# Reading a minibinder's interface with a DUF7674 protein

The target is a DUF7674 domain-containing protein from Thalassotalea marina: MFPELTAKMAVHEDFMTTSKMEVFAQATTNAIAEGQLTTASKYLSFIDNKLNTVSAQAYEYIDVYYVEHLFWRANKATCQHGWPLLSKQLQQLYMDFHGKAACD

The starting design is an 88-residue minibinder: MSELARRFLRIAEEIIEEYLEGVPPEEYSEVMRDARYAVKGAFIEVIRERYGEEKVPSLNREYFKPIFNRASAEVERRLAERREAAAQ

Here is the predicted structure of the unmutated complex.
């Protein structure tokens, strides 16, 4: 877990784990927007690794609440800079829901 | 179409129309991306209220994409008809 996010995640109750995923997705998008691309890559790699090791149910929650939530309220430059940072797995999940790449 | 699908369609059409109001057609693509997130949020809240959190991934996957695509096409068609009528 990333300590810098603990306070934002702590405002959510434990039964609202999905809200923590959305907070994490927004933190990833914000890092990209602020030019913190190494930080964003660490966050994306953490999620990418989790998708490979979790149960099918957890996989679906990460897909819905993290991957589908990426780039919310992001401007065009953020989407263009951030999209290549996503692994092929993350890009495919995003496109399966949104119908296109974030930079398109 | 099921009652849930009809409710989702109404919600999606209202939100998309709000987002596209006053927007030039050449800008629809960018605005529609933001509308998609808003519609997704609204669908998830309906699912939570009626079926519980555990049903969100399956119902979101089943309904969102076909309903959003149908709603956006319908709103764009209606807006195009309004522009043609106003040009007379």
């Amino acid at each position: 877990m990333f300590p810098e996010l603990t306070a934002k995640m702590a405002v959510h109750e434990d039964f609202m784990t999905t809200s923590k995923m959305e907070v994490f997705a927004q933190a990833t998008t914000n890092a990209i927007a602020e030019g913190q691309l190494t930080t964003a890559s660490k966050y994306l790699s953490f999620i990418d690794n989790k998708l490979n090791t979790v149960s099918a149910q957890a996989y679906e929650y990460i897909d819905v609440y993290y991957v589908e939530h990426l780039f919310w309220r992001a401007n065009k430059a953020t989407c263009q800079h951030g999209w290549p940072l996503l692994s092929k797995q993350l890009q495919q999940l995003y496109m399966d829901f949104h119908g296109k790449a974030a930079c398109d | 179409m099921s009652e849930l699908a009809r409710r989702f369609l109404r919600i999606a059409e209202e939100i998309i129309e709000e987002y596209l109001e006053g927007v030039p057609p050449e800008e629809y693509s960018e605005v529609m991306r933001d509308a998609r997130y808003a519609v997704k949020g609204a669908f998830i809240e309906v699912i939570r209220e009626r079926y519980g959190e555990e049903k969100v991934p399956s119902l979101n996957r089943e309904y969102f994409k076909p309903i959003f695509n149908r709603a956006s096409a319908e709103v764009e068609r209606r807006l195009a008809e309004r522009r043609e009528a106003a040009a007379q």

The site is largely helical. The binder's second helix meets target Val64, Glu68, Trp72, Phe97 and His98, while its third lies along target Glu60, Tyr61, Val64 and Tyr65 and also reaches Phe97. All structures and binding effects here are computed from modelled interfaces, not measured.

Each candidate is compared with its parent, the best design so far. Substituted residues are always the binder's, and the partners they touch are the target's.

## Candidate 1

Asn60 hydrogen-bonds to target Glu68, and Phe64 rests against Phe97. Is predicted binding preserved with Asn60 to Met and Phe64 to Met?

Result: No, it is greatly reduced, and no reliable binding arrangement emerges. Methionine supplies neither a hydrogen-bond donor nor an aromatic ring, and either loss could matter.

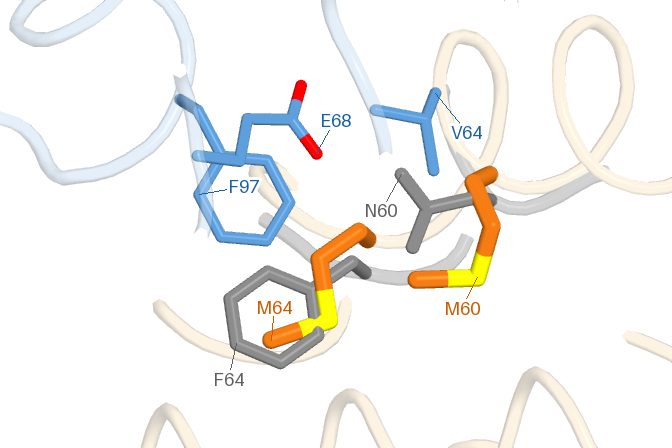
Asn60 to Met and Phe64 to Met near target Val64, Glu68 and Phe97, with old side chains gray, new ones orange and target residues blue. Here and below, any dashes link polar atoms that lie close in one sampled model; the text follows the consensus of the predictions, so the two can differ.

## Candidate 2

Arg36 lies against target His98 and hydrogen-bonds to its backbone, while Arg48 grazes Thr18 and Tyr65. Would Arg36 to Ile with Arg48 to Leu make predicted binding worse or better?

Result: Far worse. The binder cannot be placed with confidence. Isoleucine's side chain cannot make arginine's backbone bond, which may explain the drop.

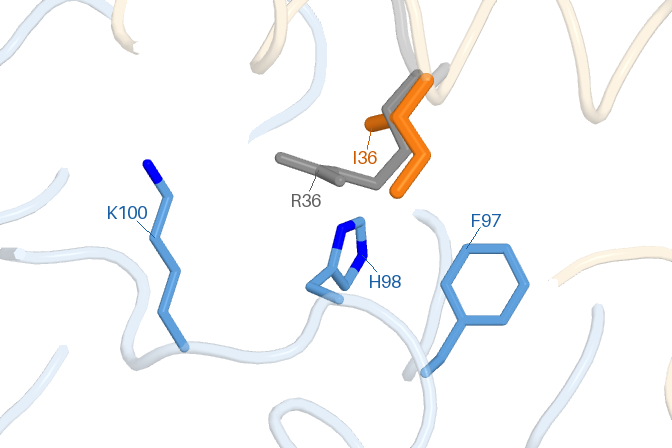
Arg36 to Ile beside target Phe97, His98 and Lys100.

## Candidate 3

Asp34 brushes target Arg73, and Pro57 nestles against Glu60, Tyr61 and Val64. Suppose Asp34 to Pro and Pro57 to Gln were present. Would we expect a poorer binder?

Result: Yes, a much poorer one, with no dependable docking. A new proline may disturb the second helix, while flexible glutamine may fit less snugly than the ring it replaces.

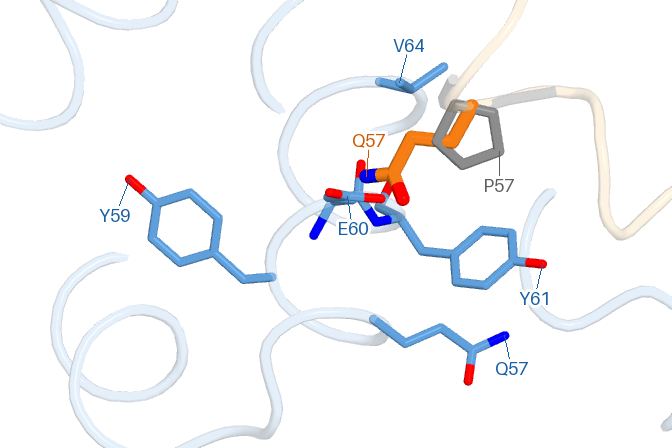
Pro57 to Gln near target Glu60, Tyr61 and Val64, with the variant laid onto the parent's pose.

## Candidate 4

Glu30 has no steady partner. Lys40 bonds to the backbone of target Val64 and presses on Val64, Glu68 and Phe97; Phe64 also meets Phe97. Do Glu30 to Arg, Lys40 to Ile and Phe64 to Leu help or harm predicted binding?

Result: They harm it. The binder shifts, and none of the new residues holds a steady contact. The shorter side chains at 40 and 64 probably fall short of their partners.

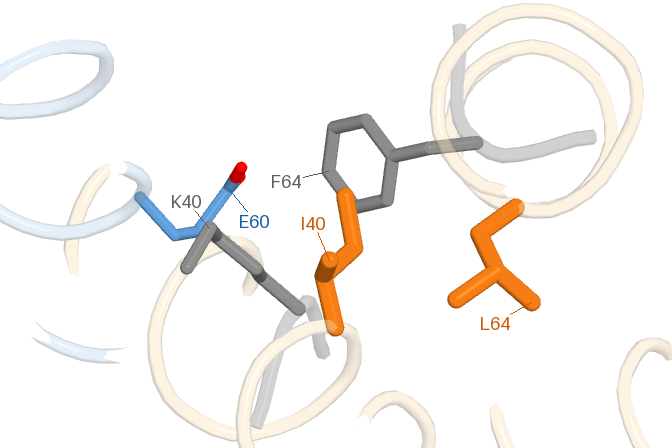
Lys40 to Ile and Phe64 to Leu with target Glu60, the old binder laid onto the new pose.

## Candidate 5

Arg61 forms a salt bridge with target Glu60, and Lys65 bonds to the backbone of Asp96. Claim: Arg61 to Tyr with Lys65 to Tyr leaves predicted binding about equal. True or false?

Result: False; the variant is predicted to bind far worse, and its placement is uncertain. Removing two positive charges beside acidic target residues is a plausible cause.

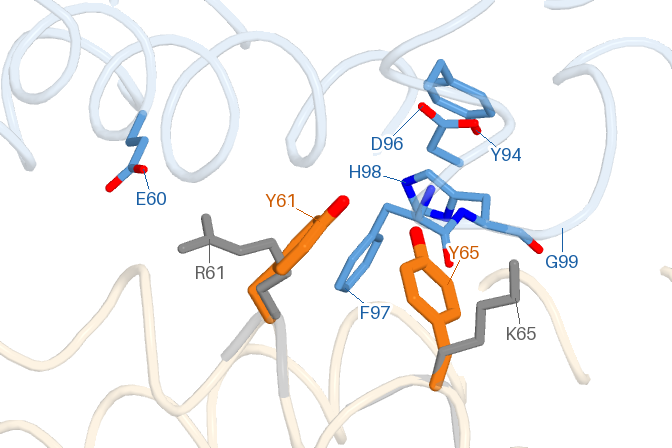
Arg61 to Tyr and Lys65 to Tyr near target Glu60, Asp96 and Phe97, with the variant laid onto the parent's pose.

## Candidate 6

Asp34 and Glu54 only skim target Arg73 and Tyr61, respectively, whereas Lys40 sits among Val64, Glu68 and Phe97. Do Asp34 to Tyr, Lys40 to Trp and Glu54 to Tyr leave predicted affinity intact?

Result: No, it drops steeply, and no convincing complex forms. Tryptophan may be too broad for a space that suits a slender, charged chain.

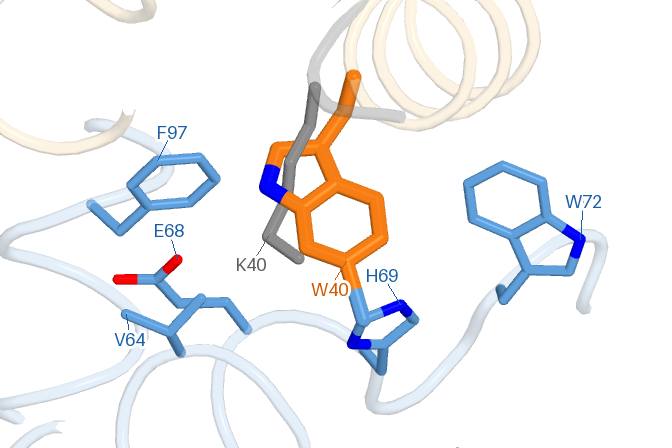
Lys40 to Trp among target Val64, Glu68, His69, Trp72 and Phe97.

## Candidate 7

Arg33 bonds to the backbone of target Phe71 and Ala74, Arg50 has no lasting contact, and Asn60 bonds to Glu68. Is predicted binding preserved with Arg33 to Gln, Arg50 to Glu and Asn60 to His?

Result: Preserved and greatly improved. Gln33 bonds to target His98 and leans on Lys100. His60 keeps the Glu68 bond and adds packing against Val64 and Phe97, plausibly because its ring offers both a donor and a flat face.

Binder Tyr37 trades its contacts with target His69, Leu70 and Tyr94 for a bond to the Glu68 backbone, and binder Arg61 now lies against Glu60 and Val64. No single substitution can be credited, and all three carry forward in the new parent.

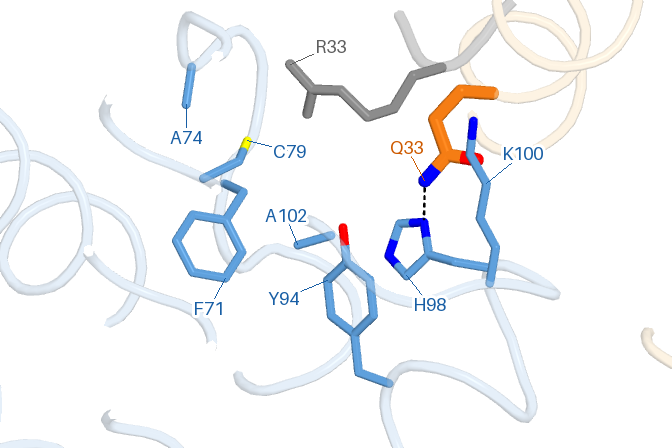
Arg33 to Gln with target Phe71, Ala74, His98 and Lys100.

## Candidate 8

In this parent, Glu53 and Ser58 lightly touch target Tyr65 and Glu60, respectively. Would Glu53 to Lys with Ser58 to Asp make predicted binding worse or better?

Result: Much worse, with no trustworthy placement. The old contacts are too faint to explain this, although Asp58 might be repelled by target Glu60.

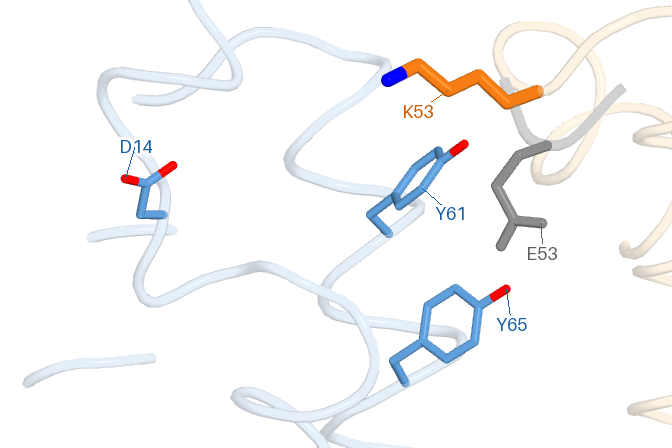
Glu53 to Lys near target Asp14, Tyr61 and Tyr65.

## Candidate 9

Lys40 now forms a salt bridge with target Glu68 alongside its Val64 and Phe97 contacts. Ile44 grazes Val64 and Tyr65, and Lys65 pairs with Asp96. Suppose Lys40 to Arg, Ile44 to Leu and Lys65 to Leu were present. Would we expect a poorer binder?

Result: Yes, a far poorer one. Arg40 bridges target Glu22 and Glu68, Leu44 meets Tyr65, and Leu65 meets Phe97. These gains may not repay the losses, which include position 40's Phe97 packing, the Asp96 salt bridge and binder Gln33's bond to His98.

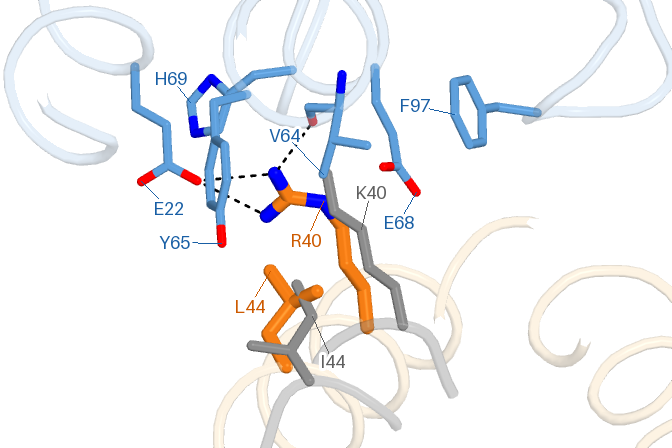
Lys40 to Arg and Ile44 to Leu near target Glu22, Val64, Tyr65, Glu68 and Phe97.

## Candidate 10

Phe8 and Glu21, in the first helix, make no steady contact with the target. Do Phe8 to Leu and Glu21 to Gly help or harm predicted binding?

Result: They help. Neither new residue engages the target, and binder Ser29 loses a bond to target Lys100, so the contacts do not explain the gain. An effect on the binder's own fold is possible. Both substitutions join the parent.

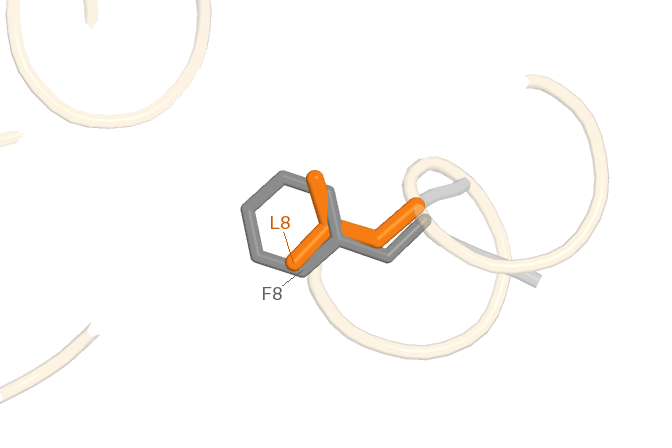
Phe8 to Leu, with no target residue close enough to draw.

## Candidate 11

Arg36 now bonds to the backbone of both target Phe97 and His98 and lies against His98. Glu53 and Val56 skim Tyr65, with Glu53 also near Thr18. Claim: Arg36 to Lys, Glu53 to Ala and Val56 to Ile leave predicted binding about equal. True or false?

Result: False; predicted binding is far weaker. Lys36 packs against Phe97 but keeps only the His98 backbone bond, while Ala53 and Ile56 remain marginal. Positive charge alone may not replace arginine's forked tip, which can donate to neighboring carbonyls.

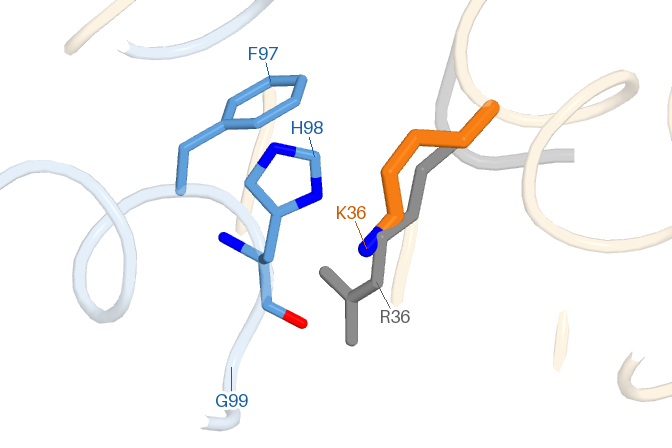
Arg36 to Lys beside target Phe97, His98 and Gly99.

## Candidate 12

Pro24, in a loop, has no steady partner. Ser58 brushes target Glu60, and His60 contacts Val64, Phe97 and Glu68. Do Pro24 to Asp, Ser58 to Asp and His60 to Glu leave predicted affinity intact?

Result: No, it falls sharply. Asp58 lands near target Glu60. The binder's new Glu60 still touches Val64 but loses Phe97 and faces Glu68 without the hydrogen bond. Repulsion between these acids is the likely problem.

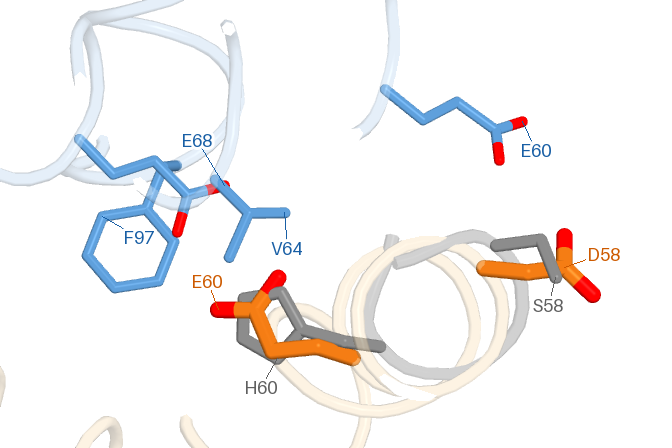
His60 to Glu and Ser58 to Asp near target Glu60, Val64, Glu68 and Phe97.

## Candidate 13

Arg36 holds the backbone of target Phe97 and His98, while Arg48 and Glu54 just reach Tyr65 and Gln57, respectively. Is predicted binding preserved with Arg36 to Phe, Arg48 to Tyr and Glu54 to Leu?

Result: No, it is heavily reduced. Phe36 rests on Phe97 and His98 but forms neither bond, Tyr48 has no steady partner, and Leu54 stays peripheral. Packing seems a poor replacement for those hydrogen bonds.

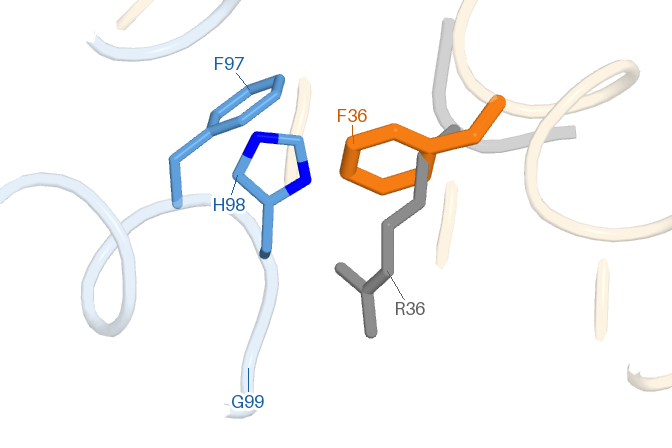
Arg36 to Phe beside target Phe97, His98 and Gly99.

## Candidate 14

Glu54 grazes target Gln57, and Glu76 has no regular contact. Would Glu54 to Ala with Glu76 to Ile make predicted binding worse or better?

Result: Neither. The new residues make no steady target contact, and the old ones probably contributed little. The parent stays.

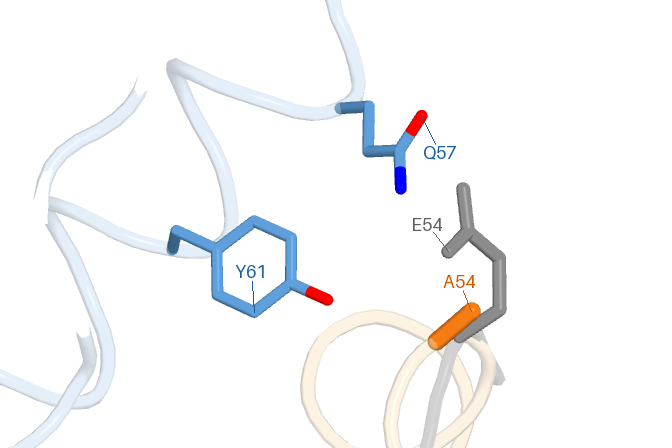
Glu54 to Ala near target Gln57 and Tyr61.

## Candidate 15

Ser29 skims target Lys100, Arg36 bonds to Phe97 and His98, and Phe64 lies against Phe97. Suppose Ser29 to Lys, Arg36 to Met and Phe64 to Gly were present. Would we expect a poorer binder?

Result: Yes, much poorer. The binder moves, and all three positions lose touch with the target. Binder Lys65 picks up Asp63, Glu68 and Phe97, but that apparently cannot replace two holds on the Phe97 region. Glycine may also loosen the helix.

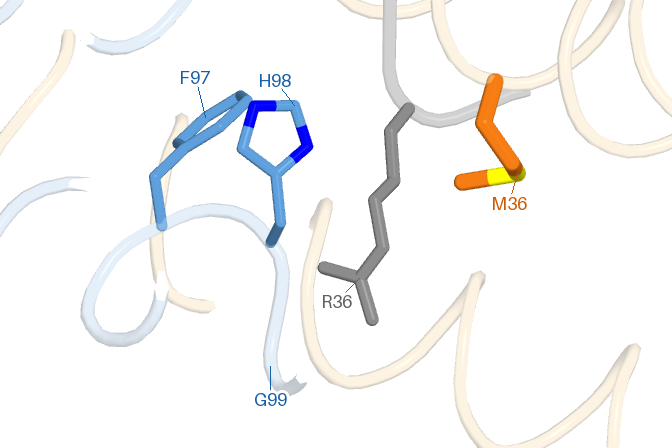
Arg36 to Met with target Phe97, His98 and Gly99.

## Candidate 16

Arg36 grips target Phe97 and His98, Ser58 brushes Glu60, and His60 spans Val64, Glu68 and Phe97. Do Arg36 to Ser, Ser58 to Arg and His60 to Arg help or harm predicted binding?

Result: They harm it badly. Arg58 lies against target Glu60, and Arg60 keeps the packing while forming a salt bridge with Glu68. Ser36, however, only grazes Phe97. Its missing backbone bonds may outweigh the added charge attraction.

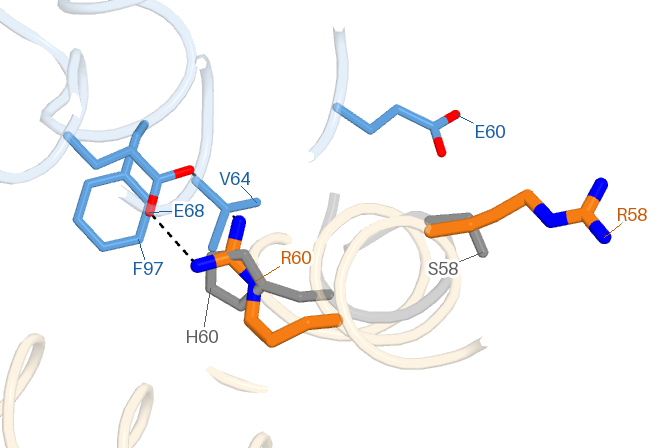
His60 to Arg and Ser58 to Arg near target Glu60, Val64, Glu68 and Phe97.

## Candidate 17

Glu54 lightly touches target Gln57, and Phe64 presses on Phe97. Claim: Glu54 to Asp with Phe64 to Tyr leaves predicted binding about equal. True or false?

Result: False; the variant is predicted to bind worse. Asp54 skims Gln57 and Tyr61, and Tyr64 still meets Phe97, so the contacts give no clear explanation. The added hydroxyl may be unwelcome in this nonpolar spot.

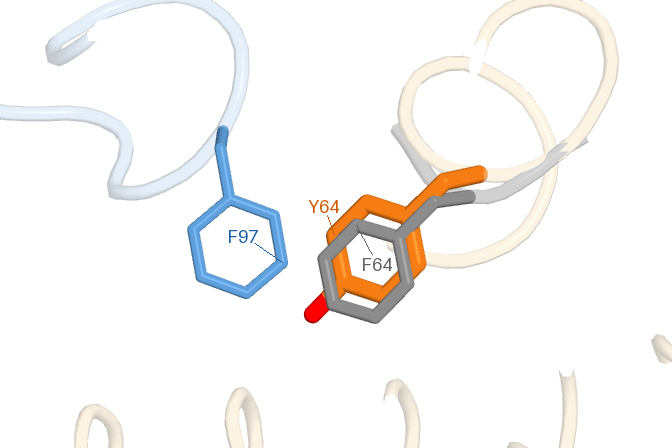
Phe64 to Tyr against target Phe97.

## What this target wants

The best design is candidate 10, which carries Phe8 to Leu, Glu21 to Gly, Arg33 to Gln, Arg50 to Glu and Asn60 to His. It is predicted to bind far better than the start, with a confidently modelled interface.

Its sequence is: MSELARRLLRIAEEIIEEYLGGVPPEEYSEVMQDARYAVKGAFIEVIREEYGEEKVPSLHREYFKPIFNRASAEVERRLAERREAAAQ

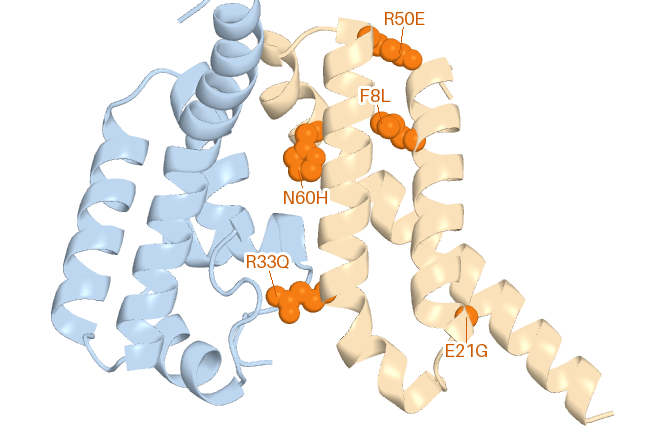
The final complex, with the target pale blue, the binder pale orange and side chains that differ from the start as orange spheres.

Every candidate combines substitutions, so preferences at single positions are inferences. On the second helix, the predictions favor Arg36 to bond to the backbone of target Phe97 and His98; every candidate replacing it fares far worse. Tyr37, never varied, lays its ring against Trp72 and His98. Slender, positive Lys40 links Val64, Glu68 and Phe97.

On the third helix, they favor compact Pro57 against target Glu60 and Tyr61, and His60 to pack on Val64 and Phe97 while bonding to Glu68. Positive Arg61 pairs with target Glu60 and Asp63, and nonpolar, aromatic Phe64 covers Phe97.

The predictions argue against acids facing target Glu60 or Glu68, hydrophobic replacements for the bonding residues, and proline within the second helix. Even conservative swaps at binder positions 36, 40 and 64 appear only in weaker candidates, whereas peripheral positions 54 and 76 seem to allow some freedom.